# Mutations in a nanobody against PqqD

The target was coenzyme PQQ synthesis protein D (PqqD) from Actinomycetes, or possibly one domain of it. The binder was a 123-residue nanobody, numbered sequentially along its chain.

Target sequence: MKLRTTDITWREIDGDLIILDLTSSTYLTANASGAVLMKELTEERSSQELAQALVDAFGIDHDQAESDVRHFVQALNDSGLLETRNTA

Starting nanobody: QVQLVESGGGLAKPGGSLRLSCVATGTTWSFPDAGWYRQAPGKDRELVAEIKSDGSTNYADSVKGRFTISRDDAKNAVYLQMSDLKSEDTAVYYCNIVFSKATPLITIRQTYWGQGTRVTVSS

Computed backbone of the complex, before any changes:
């Protein structure tokens, strides 16, 4: 999975994350832990790689990191912020 | 993927009533703040009504006593009951929904806008 590279803008402000979709005016805000995942998603990543990034950054339990990743990725998907992988 | 489906707009006579609906699909409905905004031709978008996750409401002065916002969490829906309609209520009405989610580590707010439903009030 990877963040969409077109028609979005994002930035980190005082540790928090803001992502704006320029085409729909939808947006997502997240705290500093979300910013860690956002930086990883500038490249193609698996859920396991994202969870490991949270473990490495914050020292949390791996099962908790997987749950956090699942919620964050679902939020990006709901907002249309993930790169679409069509197989048509 | 989240979609907001707005309905209930159309043509009304002064003194008439309309009920706007906004239904969210493609997400788990939990604890949203919601609101209705409107934009008349040549004017800025303005807040009409909002309802918070705790049920508290807020209205623009221009619509107090005439409009009522409500929600139905079982149907993932937000409503705007518009009564005693006036020509100055003519606008495109937009639904706004904000979901908040939190885990011990990550907090997320997701903001969505509908595409709008037109309300025209004319004699």

The site on PqqD combined a strand, Ser25 to Ala30, with a neighbouring, largely helical surface that included Phe58, Phe72 and Ala75. The nanobody's CDR3 ran along the strand, pairing backbone with backbone, and laid its side chains against that surface. All structures and outcomes described here were computed, with each design judged at its predicted interface, and none was measured.

## G26Q and T103I

In the starting nanobody, Gly26 of CDR1 grazed the target's Asp78, while Thr103 of CDR3 hydrogen-bonded to Asp68 and rested against His71. Predicted affinity for the G26Q/T103I variant went down, and it could not be placed reliably on the target. Losing the hydroxyl that served Asp68 may have mattered, as may the loss of glycine's flexibility. The starting nanobody remained the working design.

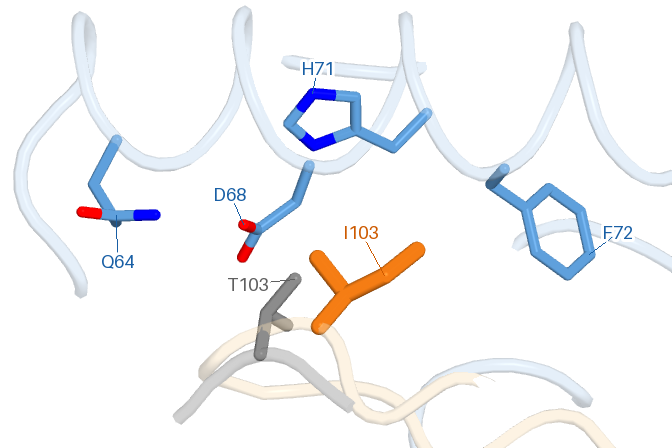
T103I near the target's Asp68 and His71, with the old side chain gray, the new one orange and target residues blue. In every panel, a dashed line is a polar contact in that particular model; the discussion ignores those that don't recur across predictions.

## I106L and Q110L

The binder's Ile106 lay against the target's Ser33, Asp68 and Phe72. Gln110 touched Leu28 and Ala75 and hydrogen-bonded to the Ala75 backbone. Upon these mutations, the complex was predicted to form more readily, and this became the working design.

Both leucines kept their predecessors' neighbours, although the hydrogen bond disappeared. Elsewhere, the binder's Trp29 reached Ala75, Lys101 reached His71, and Leu105 traded Asp68 for Ile60. Leucine plausibly suited the nonpolar Leu28 and Ala75 better than glutamine, but either mutation could have produced the gain.

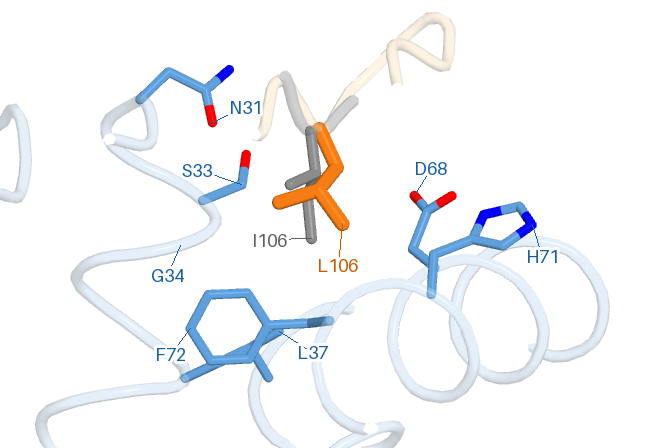
I106L among the target's Ser33, Asp68 and Phe72.

## L106S and L110R

The binder's Leu106 lay against the target's Ser33, Asp68 and Phe72, and Leu110 against Leu28 and Ala75. Binding-wise, the L106S/L110R variant was predicted to be severely impaired, and it was dropped. No dependable pose emerged. A small polar residue and a charged one were probably poor substitutes for two hydrophobic anchors.

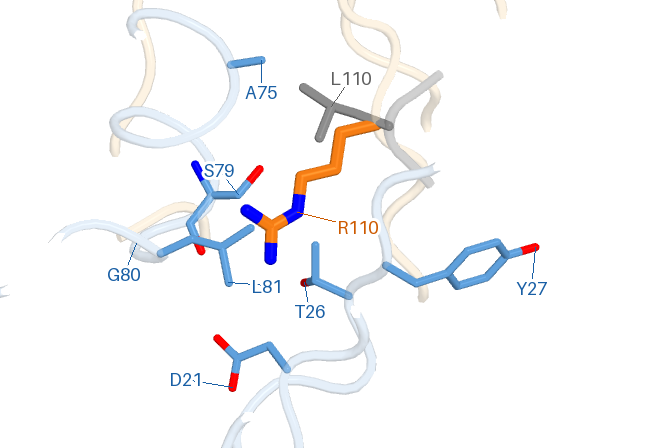
L110R near the target's Thr26, Ala75 and Ser79, with the variant laid onto the earlier pose.

## W29F and T111S

The binder's Trp29 touched the target's Ala75, while Thr111 paired with the Tyr27 backbone and leaned against that residue. Modelled in complex with the target, the variant seemed little different as a binder, so the working design stood.

Ser111 retained both interactions, suggesting that threonine's methyl group was dispensable. Phe29 only brushed Asp78, and the binder's Val2 lost its packing against that aspartate.

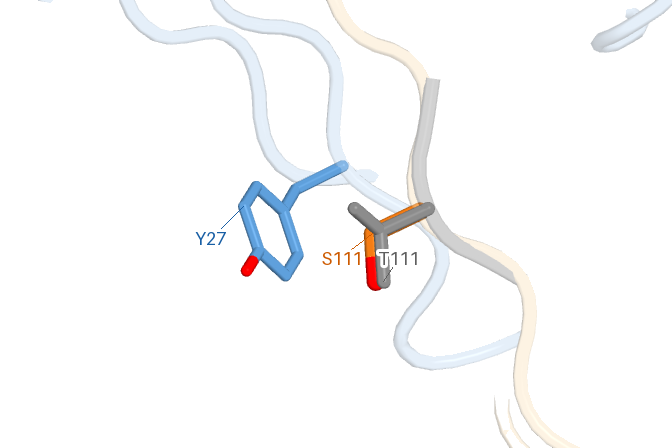
T111S beside the target's Tyr27.

## K101R and L110K

The binder's Lys101 rested against the target's His71, and Leu110 covered Leu28 and Ala75. After K101R and L110K, the predicted interface was far less stable, and neither mutation was kept. The binding mode was uncertain. Since the first mutation conserved charge, placing lysine on a nonpolar patch seemed the likelier cause.

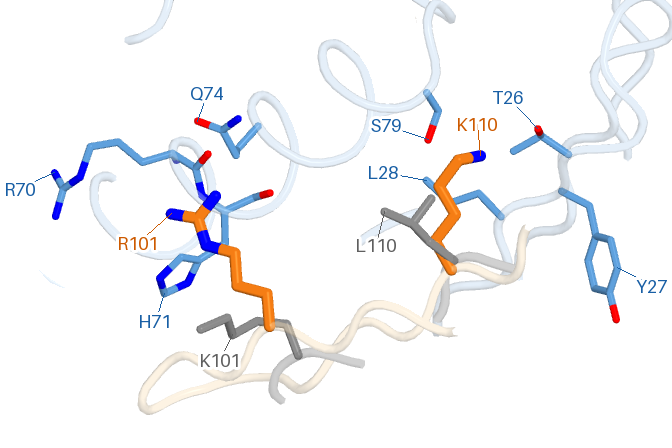
L110K and K101R near the target's Leu28 and His71, with the variant laid onto the earlier pose.

## L105Q, L106H and T111S

The binder's Leu105 nestled among the target's Ser33, Leu54, Phe58 and Ile60, with backbone hydrogen bonds to Asn31 and Ser33. Leu106 met Ser33, Asp68 and Phe72, and Thr111 paired with Tyr27. Predicted affinity for the triple variant fell, leaving the working design unchanged.

The pose shifted. Gln105 merely skimmed Gln64, His106 hydrogen-bonded to Asp68 without reaching Phe72, and Ser111 paired with Thr29 instead of Tyr27. Polar replacements for the two leucines probably loosened the loop's hold on the hydrophobic surface.

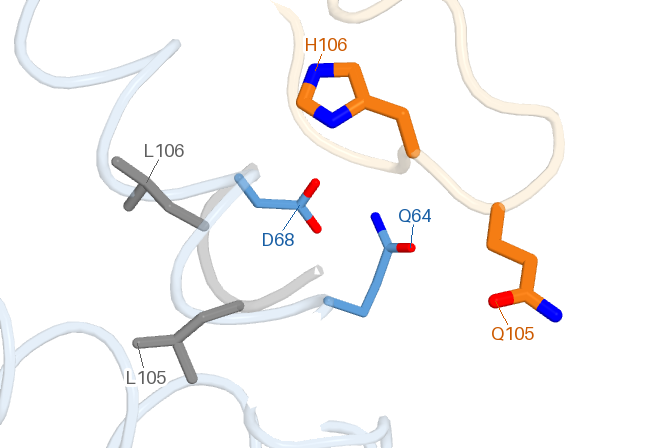
L105Q and L106H near the target's Gln64 and Asp68, with the old binder laid onto the new pose.

## L106I and L110R

The binder's Leu106, beside the target's Phe72, returned to isoleucine, while arginine replaced Leu110 over Leu28 and Ala75. The complex was predicted to form less readily, and the pair was set aside.

In a shifted pose, Ile106 moved against Leu28, Ala30, Phe72 and Leu76, Arg110 lay against Thr26, and the binder's Val2 lost its hold on Asp78. Isoleucine had fitted the original pose, so the arginine was the more plausible source of the disturbance.

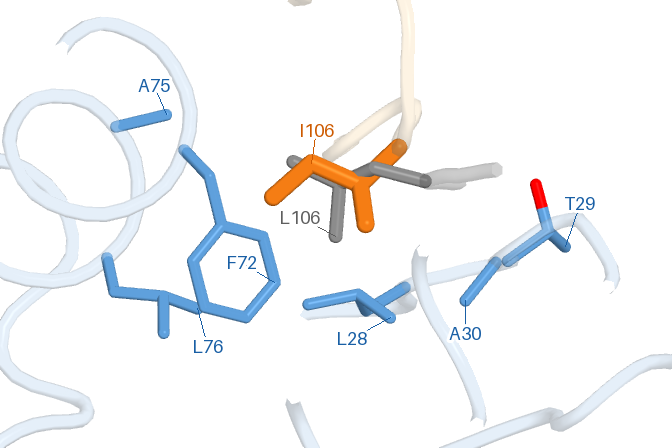
L106I among the target's Leu28, Ala30, Phe72 and Leu76, with the old binder laid onto the new pose.

## W29F and P32D

In CDR1, Trp29 touched the target's Ala75, whereas Pro32 had no consistent partner on the target. Predicted binding of the W29F/P32D variant was improved, and it became the working design.

Phe29 settled against Gln74 and Ala75, and the binder's Gln1 took over from Val2 in packing against Asp78. Asp32 made no steady contact either. Because W29F had brought no gain alongside T111S, P32D may have helped indirectly by changing the loop's shape, but the contacts did not establish this.

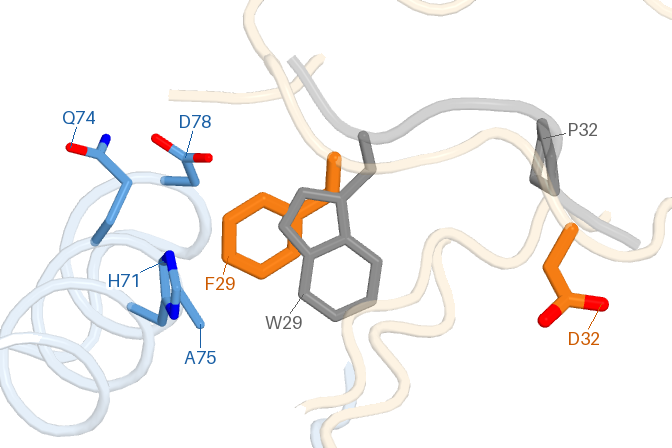
W29F and P32D with the target's Gln74 and Ala75, the old binder laid onto the new pose.

## G26D, L110D and T111R

The binder's Gly26 grazed the target's Asp78, Leu110 covered Leu28 and Ala75, and Thr111 paired with Tyr27. In the model, the triple variant appeared a much weaker binder and was discarded. Its placement was unreliable. Asp26 might have been repelled by Asp78, and Asp110 would have brought charge onto nonpolar surface, though the three effects could not be separated.

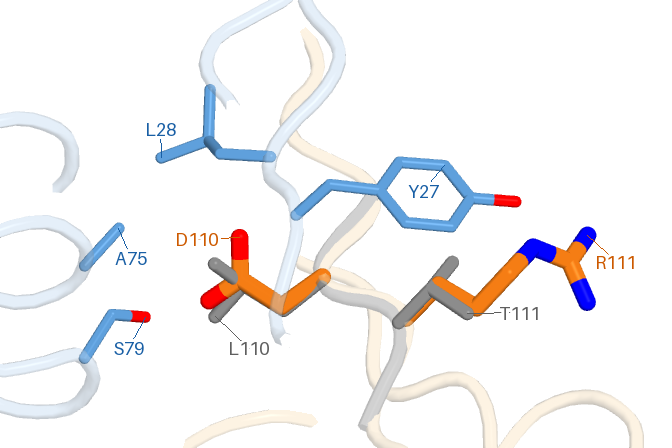
L110D and T111R near the target's Tyr27, Leu28 and Ala75, with the variant laid onto the earlier pose.

## R109H, L110R and T111I

The binder's Arg109 and Thr111 paired with the backbones of the target's Thr29 and Tyr27, flanking Leu110 on Leu28 and Ala75. The modelled interface after these mutations was less stable, and the working design was retained.

The nanobody adopted a different pose, with the strand pairing displaced by two residues: His109 paired with Tyr27, and Ile111 with Ser25. Arg110 made only glancing contacts. Backbone hydrogen bonds can form in several registers, so the original side chains had probably helped select one.

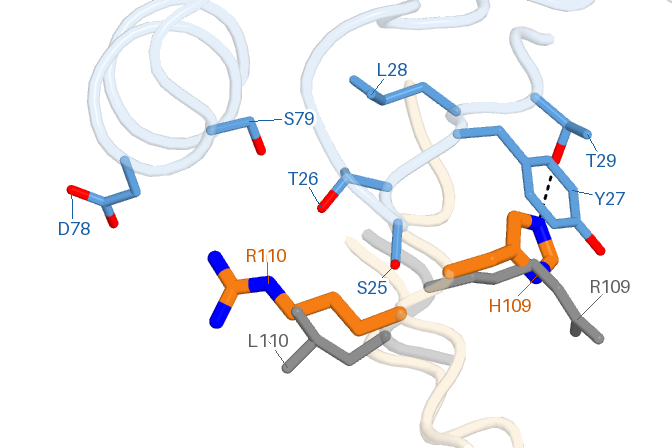
R109H and L110R along the target's Ser25 to Thr29, with the old binder laid onto the new pose.

## K101V and L110R

The binder's Lys101 touched the target's His71, and Leu110 lay over Leu28 and Ala75. Predicted affinity for the K101V/L110R variant dropped sharply, and it was not carried forward.

Val101 still touched His71, and Arg110 kept the leucine's neighbours while adding a salt bridge to Asp78. However, the binder's Gln1, Phe29 and Trp113 lost contact with Asp78, Ala75 and Ser25, respectively. The salt bridge apparently could not offset those losses or the cost of partly burying a charge.

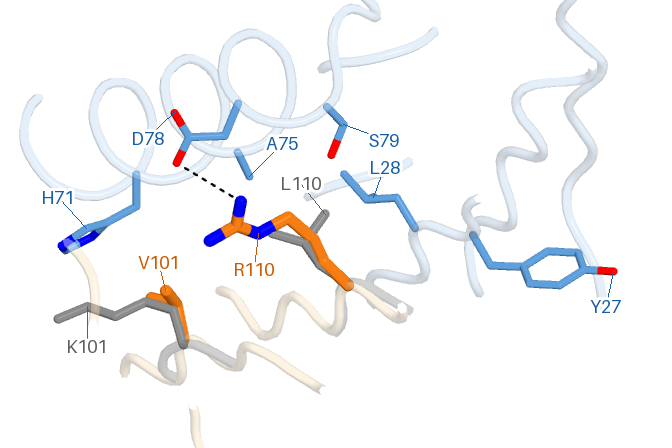
L110R and K101V with the target's Leu28, His71, Ala75 and Asp78.

## L106H and L110Y

The binder's Leu106 met the target's Ser33, Asp68 and Phe72, while Leu110 met Leu28 and Ala75. Upon L106H and L110Y, the complex was predicted to form far less readily, so both leucines stayed. The variant had no trustworthy pose. Rigid rings bearing polar groups may have fitted poorly where aliphatic side chains had sat.

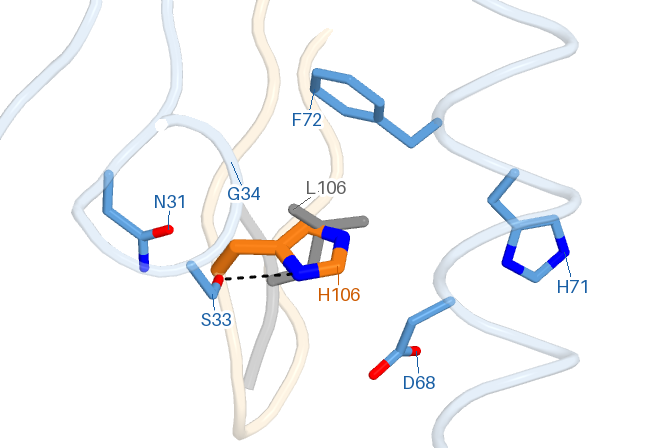
L106H near the target's Ser33, Asp68 and Phe72.

## K101H, T107K and T111S

The binder's Lys101 leaned against the target's His71, Thr107 hydrogen-bonded to Asn31 through its backbone, and Thr111 paired with Tyr27. Binding-wise, this variant was predicted to be improved, and it became the working design.

His101 added a hydrogen bond to His71, Lys107 added packing against Asn31, and Ser111 preserved the strand pairing. The binder's Tyr112 also gained packing against Ser79, while Ile108 lost His71. The gain plausibly came from new contacts built on an intact backbone arrangement, although no single mutation could be credited.

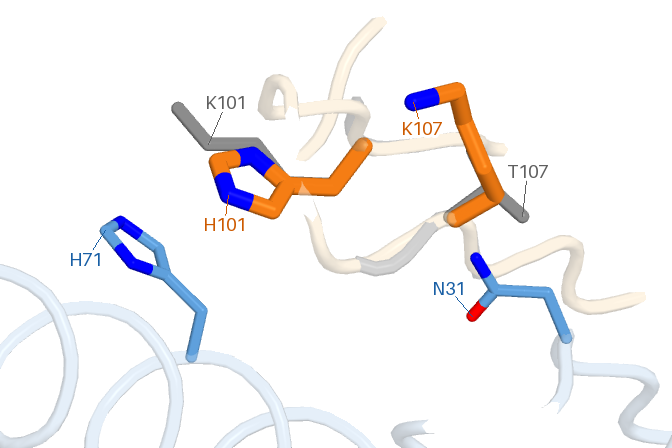
T107K and K101H with the target's Asn31 and His71.

## H101R, K107T and L110R

The binder's His101 hydrogen-bonded to the target's His71, Lys107 held Asn31, and Leu110 covered Leu28 and Ala75. Modelled with the target, the triple variant seemed a far weaker binder and was rejected.

The pose changed: Arg101 formed a salt bridge with Asp78, Thr107 paired with Thr29, and Arg110 hydrogen-bonded to Thr26 and the Ser79 backbone. These polar contacts apparently did not compensate for the lost register and hydrophobic packing.

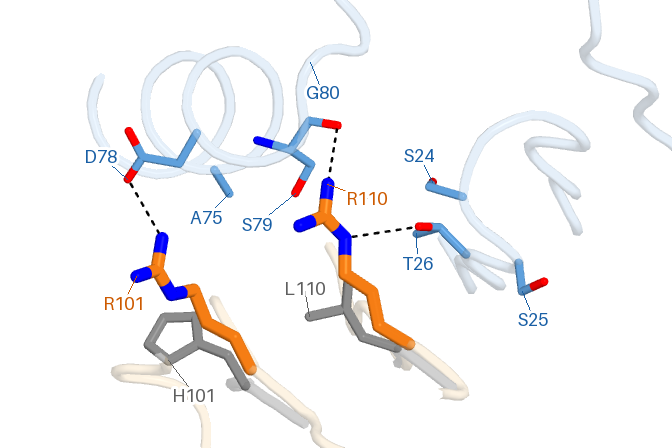
L110R and H101R near the target's Thr26, Asp78 and Ser79, with the old binder laid onto the new pose.

## F29L and L105A

The binder's Phe29 lay against the target's His71, Gln74 and Ala75, and Leu105 sat among Ser33, Leu54, Phe58 and Ile60. After F29L and L105A, the computed interface was much less stable, and the working design stood.

Leu29 scarcely reached Ala75. Ala105 kept its backbone hydrogen bonds but packed only against Ile60. Both smaller side chains covered less of the target, which probably explained the loss.

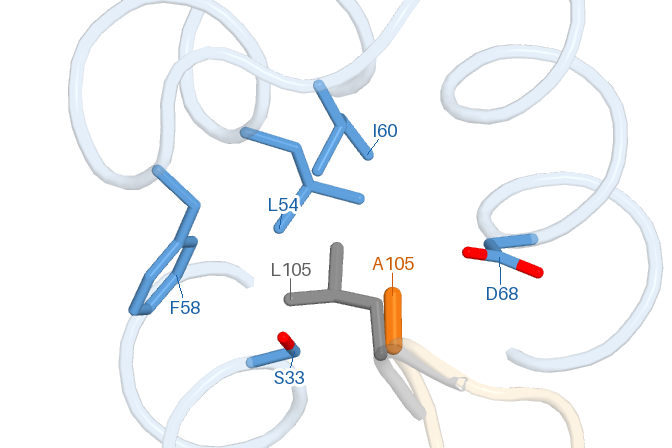
L105A with the target's Ser33, Leu54, Phe58 and Ile60.

## L105F and L106A

The binder's Leu105 occupied the pocket lined by the target's Leu54, Phe58 and Ile60, while Leu106 lay against Ser33, Asp68 and Phe72. Predicted affinity for the L105F/L106A variant fell steeply, and it was dropped. No pose could be assigned with confidence. Phenylalanine may have crowded the pocket, alanine may have left a gap beside Phe72, or both.

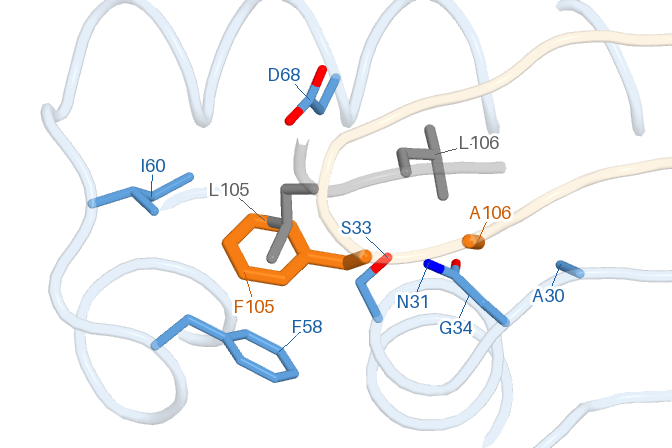
L105F and L106A near the target's Ser33, Phe58 and Asp68, with the variant laid onto the earlier pose.

## The resulting nanobody

The best design carried W29F, P32D, K101H, I106L, T107K, Q110L and T111S. Its interface was modelled with confidence, and it was predicted to bind far better than the starting nanobody.

Final sequence: QVQLVESGGGLAKPGGSLRLSCVATGTTFSFDDAGWYRQAPGKDRELVAEIKSDGSTNYADSVKGRFTISRDDAKNAVYLQMSDLKSEDTAVYYCNIVFSHATPLLKIRLSYWGQGTRVTVSS

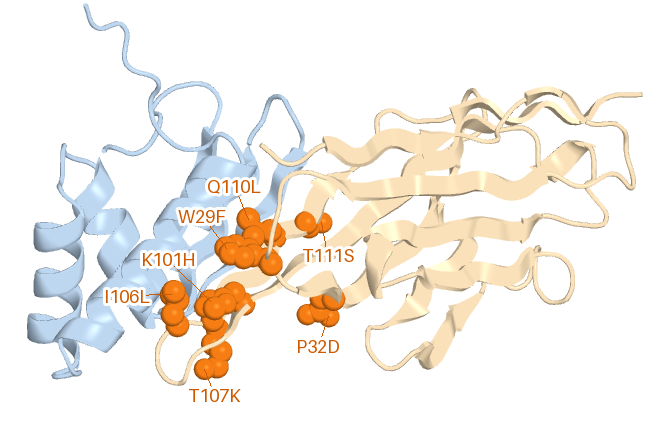
The whole final complex, with the target pale blue, the binder pale orange and side chains that differ from the start as orange spheres.

## What the predictions favored against PqqD

The predictions favored a CDR3 with aliphatic anchors: Leu105 against the target's Leu54, Phe58 and Ile60, Leu106 against Phe72, and Ile108 and Leu110 around Leu28 and Ala75. Ile108 itself was never varied. Binder positions 107, 109 and 111 paired through their backbones with Asn31, Thr29 and Tyr27, with either serine or threonine accommodated at 111.

Around that core, the preferred designs had an aromatic residue at binder position 29 near the target's Ala75, a histidine at 101 bonding to His71, and a threonine at 103 bonding to Asp68. Asp32 accompanied a gain without a direct contact to explain it.

The predictions disfavored designs with small or polar residues at 105 or 106, a displaced strand register, or a charge at 110, even when that charge gained a salt bridge. Every design combined mutations, so these preferences were inferences, best supported for keeping leucine at 110.